Q: An arginine stands among lysines on a helix of this target, a Clostridium cation transporter or possibly one domain of it. What meets that charged surface?

Target: MNNEEKLELVLEGLNCAGCSAKIEDRVNKLEDVESASINFANKVLTIKFRNLNKKNIIMKDTRSIVNKLEPHVKVLERQKT

Starting antibody Fv: VH: QVQLQQSDAELVKPGASVKISCKASGYTITSYYMHWVKQKPEQGLEWIGYIDPSDGDTKYNEKFKGKATLTADKSSSTAYMQLNSLTSEDSAVYFCKMRKHKYWGQGTTLTVSS VL: DIVMTQSQKFMSTSLGNRVSVTCKASQNNYRSVAWFQQKPGQSPKTLIYSDNSRYSGVPDRFTGSGSGTDFTLTINNVQSEDLAEYFCQQEPPFALTFGGGTKLEIK

Modelled complex:
Amino acid sequence: MNNEEKLELVLEGLNCAGCSAKIEDRVNKLEDVESASINFANKVLTIKFRNLNKKNIIMKDTRSIVNKLEPHVKVLERQKT
Amino acid sequence: QVQLQQSDAELVKPGASVKISCKASGYTITSYYMHWVKQKPEQGLEWIGYIDPSDGDTKYNEKFKGKATLTADKSSSTAYMQLNSLTSEDSAVYFCKMRKHKYWGQGTTLTVSS
Amino acid sequence: DIVMTQSQKFMSTSLGNRVSVTCKASQNNYRSVAWFQQKPGQSPKTLIYSDNSRYSGVPDRFTGSGSGTDFTLTINNVQSEDLAEYFCQQEPPFALTFGGGTKLEIK
């Protein structure tokens, strides 16, 4: 766990649980992603990965997946406190 | 435990078709792409294509369009590859491969002999 | 189209040595490299994915390194069971491209 990286994305406008499940499924299929899950209550997609150099590719591929499945959903990197 | 069990070796005549199966167990087949790979003796590995078993979406290496047809049956957790119009150049070991390149089937040997 | 080149078809080494298997991509598409081991008569086995992540159960003497177009699988402290062919692979979006392979012999 200590070498695992995490990316949290807010899926603004996501209002369909089936769509949430489909997005989660497709992001989990990305090669550089160890696991991905969506908390539907707060619309946060959490992506776990190991190689920090792949953060930008993971983000790009995730945006592409969301745009194709849910064109009106906005993908925003979650702000941390 | 995850297992990909492929169908038995095939001996066929030129011009025939064959359908190779890859049965998945130990995971949900719709969770990952299933890739197919060709290996001839003393030659490298060659990607044929993939299928997403969740919706049947496919993509093929241009070299194998028209040669290979990929399908999947979610209810039996089985992926299939059909090879058409067989020639001696199709004699090879064929692998299915899943889970982000981490797990391989045992291989299916196809021999096309006149 | 990306071509993955393994310029060394054969390599010889001795037990306990370090060996480096190289793989070069024809251009940088920012995609990950994986490394596979294939022993005679067996299916390939994953060693490394995402450039440098070891697959579960793979000894830590196997390491992946490199970026851009130049990638290396390093085997430290070579053991007799490391007699195999080694392939690199890159994943362009929704495709696979394999290197030609490097056969490691132990003298």

A: Heavy-chain aspartates face the arginine and lysines, while the light chain meets an acidic loop and another helix. H: and L: mark heavy and light residues, numbered sequentially along each chain; target residues have no prefix. Every structure and outcome here is computed, with nothing measured in a lab. Each design modifies the parent, the best so far.

Q: Framework residue L:Tyr49 lies against Glu34 and hydrogen-bonds to it. Does L:Y49I undermine what the parent does well?

A: No, it is predicted to keep pace. Isoleucine makes no lasting contact, so the Glu34 bond appears dispensable. The parent stays.

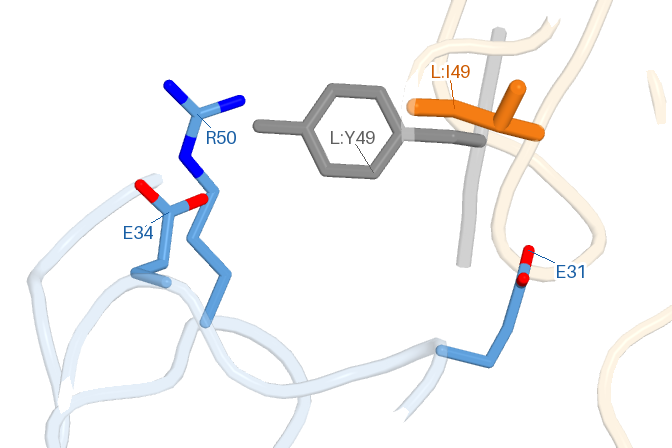
L:Y49I near Glu31, Glu34 and Arg50, with the old side chain gray, the new one orange and target residues blue. Each close-up shows one of several predicted models, with close polar atoms joined by dashes; the discussion ignores those that don't recur across predictions.

Q: H:Ser31 grazes Lys29, H:Tyr33 rests against it, and H:His101 has no stable contact. After H:S31N/H:Y33P/H:H101R, how well does it bind?

A: About as well as before, by prediction, so the parent stays. The new residues keep much the same contacts, though the H:Thr30–Lys29 and H:Asp55–Lys22 links disappear. The aromatic ring seems unnecessary.

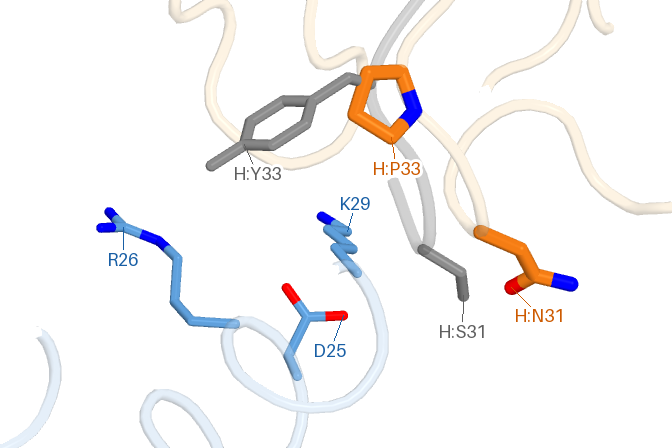
H:S31N/H:Y33P beside Asp25, Arg26 and Lys29.

Q: L:Tyr30 brushes Lys54 and Ile57, L:Tyr49 bonds to Glu34, and L:Asp51 pairs with Lys54. What's the binding outcome of L:Y30R/L:Y49K/L:D51S?

A: A predicted reduction, with no reliable pose. Removing an acid and adding positive charge near Lys54 may be unfavorable, but the substitutions can't be judged separately.

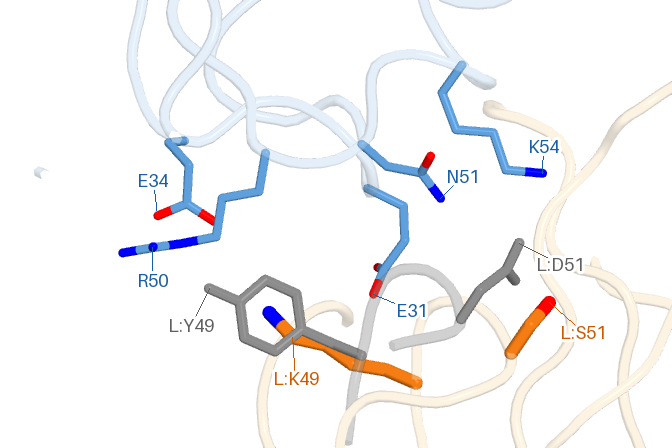
L:Y49K/L:D51S near Glu34, Arg50 and Lys54.

Q: L:Asn52, in CDR-L2, only skims the target's Asn51. Does L:N52S weaken the interface?

A: No, the prediction holds level, and the parent remains. Serine loses that faint contact, which probably contributes little.

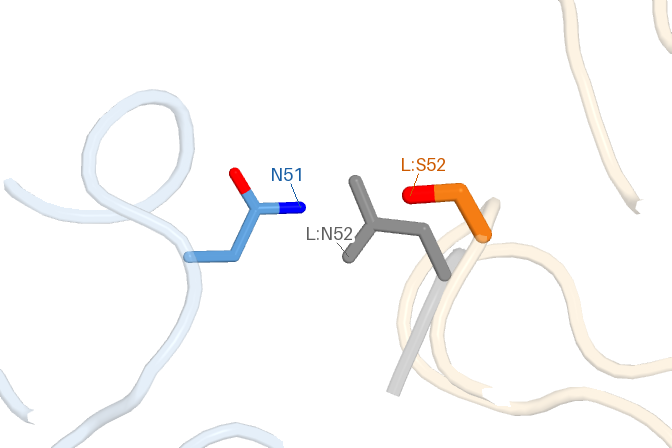
L:N52S near the target's Asn51.

Q: H:Ser31 grazes Lys29, and L:Ser32 hydrogen-bonds to Asp32. How well does H:S31G/L:S32P bind?

A: Less well, the model predicts, and it finds no convincing pose. Proline lacks the hydroxyl and constrains the backbone, which could disrupt CDR-L1, though the glycine may also contribute.

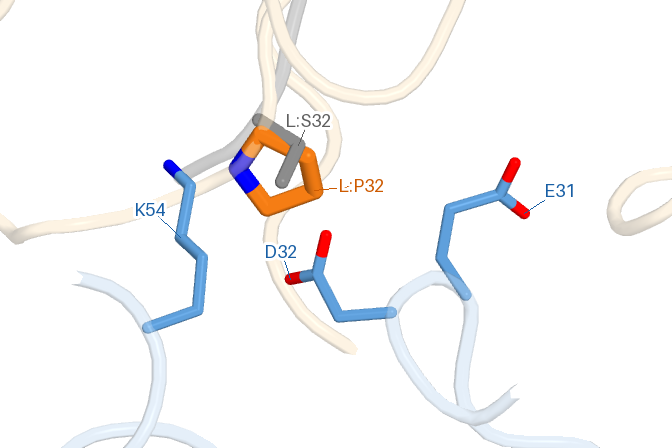
L:S32P beside Glu31, Asp32 and Lys54.

Q: L:Arg31 lies along Ile57 and forms a salt bridge with Asp61, while L:Glu91 presses against the like-charged Glu31. What comes of L:R31D/L:E91H?

A: A reduction in predicted binding, with no dependable pose. Aspartate facing Asp61 would turn attraction into repulsion, possibly masking any benefit from histidine. The parent is unchanged.

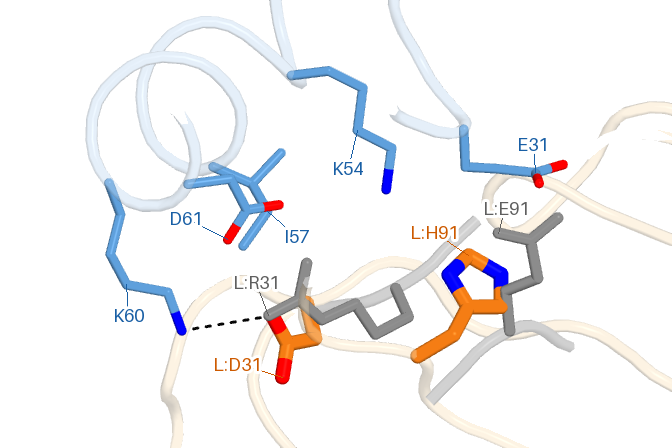
L:R31D/L:E91H near Glu31, Ile57 and Asp61.

Q: H:Tyr33, in CDR-H1, rests against Lys29. Does H:Y33D undermine the parent?

A: No, it builds on it, with a large predicted gain, and becomes the parent. The pose shifts and the aspartate forms a salt bridge with Arg26. H:Asp57 reaches Lys68 and L:Ser50 bonds to Glu31, while H:Thr30 and H:Asp52 release Lys29. A carboxylate likely suits this basic helix because it offers a charge partner that neither tyrosine nor proline can.

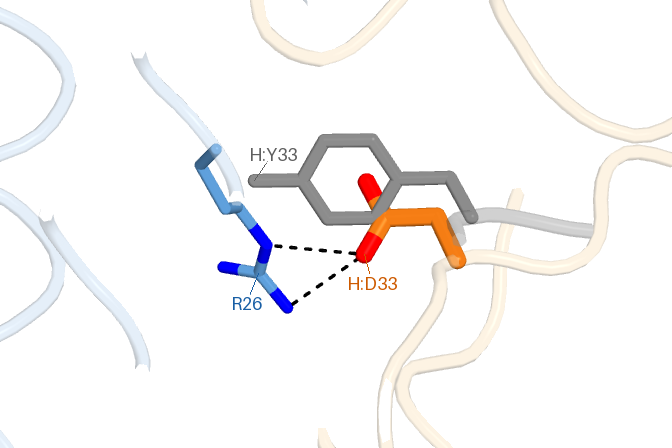
H:Y33D beside Arg26, with the old binder overlaid on the new pose.

Q: L:Arg31 still spans Ile57 and Asp61. After L:R31S, how well does it bind?

A: Far less well, according to the model, which cannot settle on a pose. Serine is presumably too short to cover Ile57 and reach Asp61, so arginine stays.

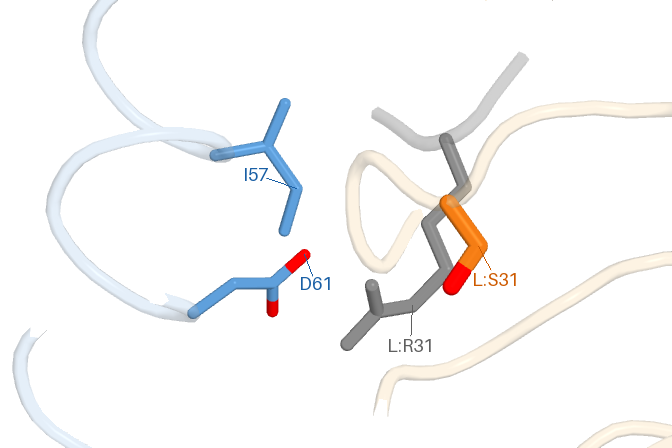
L:R31S near Ile57 and Asp61, with the variant overlaid on the parent's pose.

Q: L:Ser32 now hydrogen-bonds to Asp32 and Lys54, and L:Phe94 nestles against Arg26, Ile65 and Lys68. What's the outcome of L:S32A/L:F94Y?

A: A large predicted reduction. The pose moves, alanine rests on Glu31 without either bond, tyrosine has no lasting contact, and H:Lys100 leaves Leu30. Either substitution could be responsible.

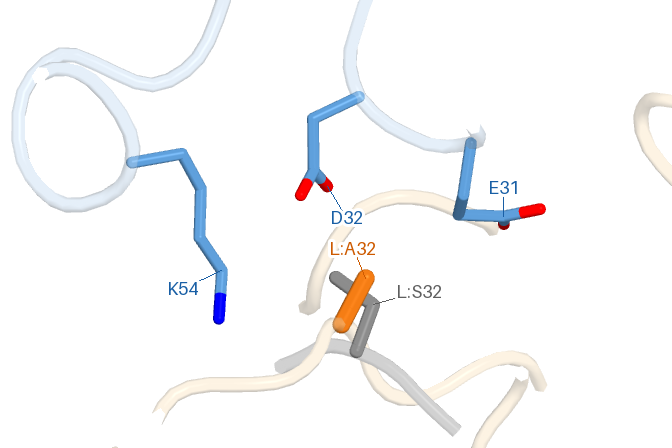
L:S32A in the paired design, near Glu31, Asp32 and Lys54.

Q: Does L:S32A alone, at the serine bridging Asp32 and Lys54, undermine the parent?

A: Yes, predicted binding falls sharply. Alanine only brushes Glu31 and Lys54, and H:Lys100 again leaves Leu30. Removing one hydroxyl is enough, probably because it can both donate a bond to the acid and accept one from the lysine.

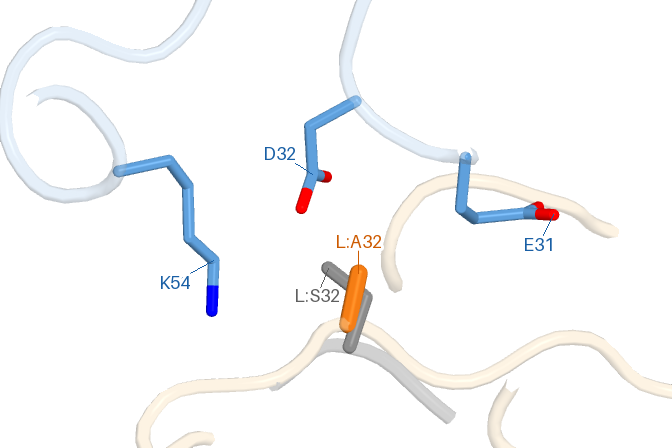
L:S32A alone, near Glu31, Asp32 and Lys54.

Q: H:Ser54 hydrogen-bonds to Lys22, and L:Ser50 to Asp32 and the Glu31 backbone. How well does H:S54G/L:S50N bind?

A: It is expected to bind much less well. Glycine loses Lys22, asparagine merely leans on Glu31, and H:Lys100 comes away from Leu30. The lost hydrogen bonds probably matter, though their shares are unknown.

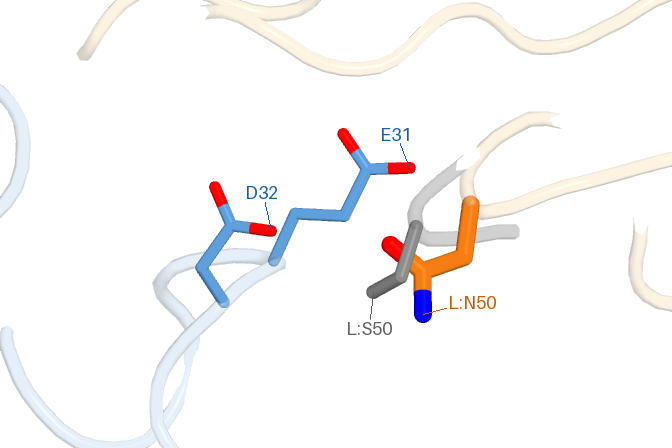
L:S50N beside Glu31 and Asp32.

Q: H:Asp52 pairs with Lys22 and Arg26, L:Ser50 holds Glu31 and Asp32, and L:Phe94 touches Arg26, Ile65 and Lys68. What results from H:D52W/L:S50D/L:F94Y?

A: A large drop in predicted binding, with no trustworthy pose, so the parent stands. Tryptophan cannot make those salt bridges, and aspartate would face two acids. Both are plausible causes, and tyrosine's part remains unclear.

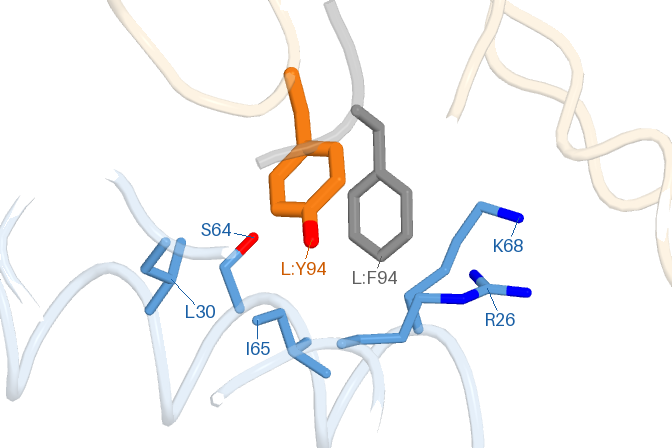
L:F94Y near Arg26, Leu30, Ile65 and Lys68.

Q: L:Arg31 contacts Ile57 and Asp61, L:Pro93 sits against Asp61, and L:Ala95 has no regular partner. Does L:R31Y/L:P93L/L:A95I undermine the parent?

A: No, it improves the prediction, and all three carry forward. Tyrosine lies on Ile57 and Asp61 and hydrogen-bonds to the latter, leucine stays against Asp61, and isoleucine has no steady contact. Elsewhere, H:Tyr50 bonds to Arg26 and H:Asp33 gains Lys29, while H:Asp57 loses Lys68. Light position 31 seems to need reach and a hydrogen-bond donor more than charge, though the credit belongs to the set.

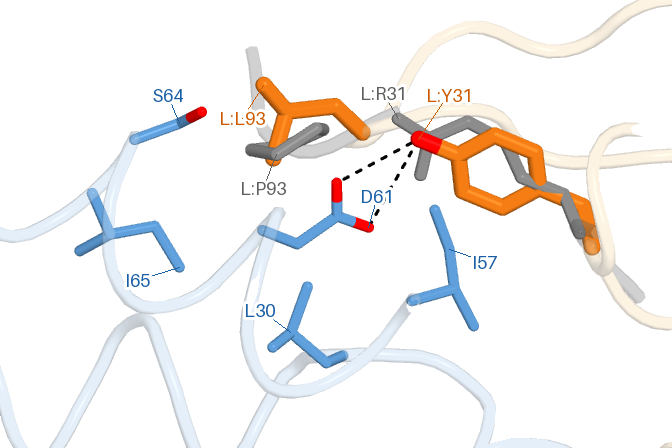
L:R31Y/L:P93L beside Ile57, Asp61 and Ile65.

Q: In CDR-H3, H:Arg99 skims Lys29, Leu30 and Glu31, and H:Lys102 grazes Glu31. After H:R99G/H:K102G, how well does it bind?

A: Better, by prediction, making this the parent. Neither glycine holds on to the target, but H:Lys100 between them settles against Leu30 and Glu31, while H:Asp33 gives up Lys29. Less bulk or more flexibility may help that lysine seat itself.

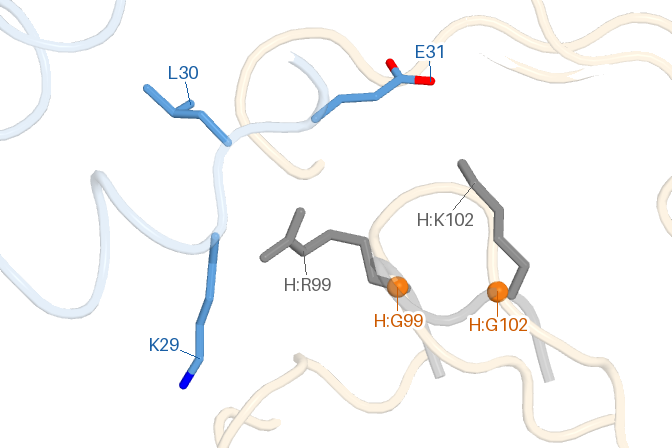
H:R99G/H:K102G near Lys29, Leu30 and Glu31.

Q: H:Asp33 pairs with Arg26, H:Gly102 has no stable contact, and L:Leu93 covers Asp61 and Ile65. What's the binding outcome of H:D33F/H:G102D/L:L93P?

A: A large predicted reduction. Phenylalanine lies against Arg26 and Lys29 without a salt bridge, the new aspartate finds no partner, and proline trades Ile65 for Leu30. H:Tyr50 also loses Arg26, and H:Asp52 loses Lys22. Removing the acid at heavy position 33 is a likely cause, given its earlier effect alone.

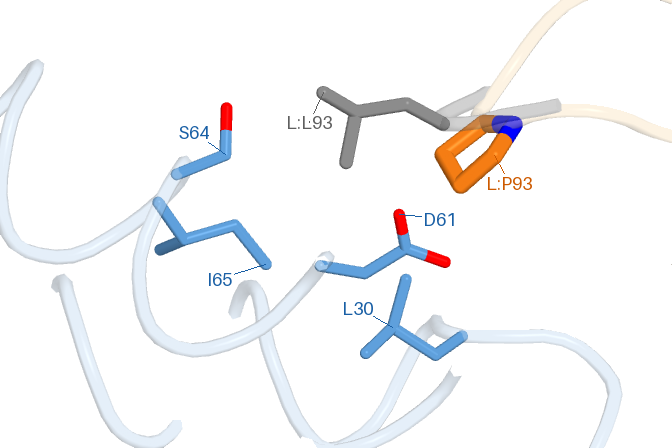
L:L93P beside Leu30, Asp61 and Ile65.

Q: Which design is best overall?

A: The one carrying H:Y33D/H:R99G/H:K102G and L:R31Y/L:P93L/L:A95I. It is predicted to bind far better than the start, with a confidently modelled interface.

Final sequence: VH: QVQLQQSDAELVKPGASVKISCKASGYTITSYDMHWVKQKPEQGLEWIGYIDPSDGDTKYNEKFKGKATLTADKSSSTAYMQLNSLTSEDSAVYFCKMGKHGYWGQGTTLTVSS VL: DIVMTQSQKFMSTSLGNRVSVTCKASQNNYYSVAWFQQKPGQSPKTLIYSDNSRYSGVPDRFTGSGSGTDFTLTINNVQSEDLAEYFCQQEPLFILTFGGGTKLEIK

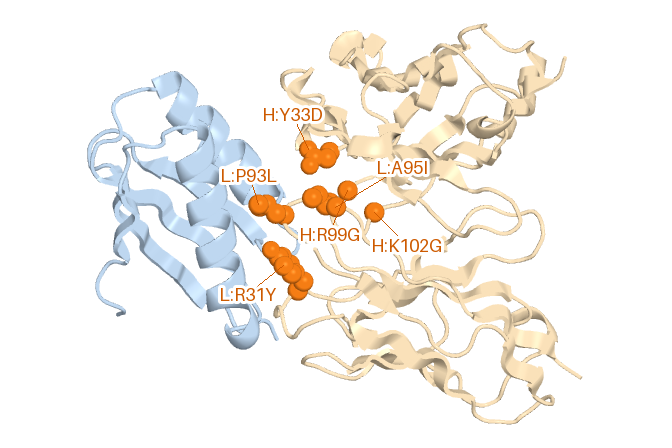
The final complex, with the target pale blue, the binder pale orange and side chains that differ from the start as orange spheres.

Q: What does this target want from a binder?

A: The predictions favor acids facing Lys22, Arg26 and Lys29. H:Asp33 has the clearest support, joined by H:Asp52, H:Asp55 and H:Asp57. They also favor a small hydroxyl at L:Ser32, bridging Asp32 and Lys54, and a long hydrogen-bond donor at light position 31, tyrosine or arginine, spanning Ile57 and Asp61.

With less direct evidence, they favor L:Asp51 against Lys54, L:Ser50 by the acidic loop, hydrophobic L:Leu93 and L:Phe94 over Ile65, and glycines near H:Lys100, which bonds to the backbone of Asn28 and Val33.

The predictions argue against shortening light residue 31, removing the L:Ser32 hydroxyl and, more tentatively, replacing the heavy-chain acids with aromatics or pointing new acids at Glu31, Asp32 or Asp61.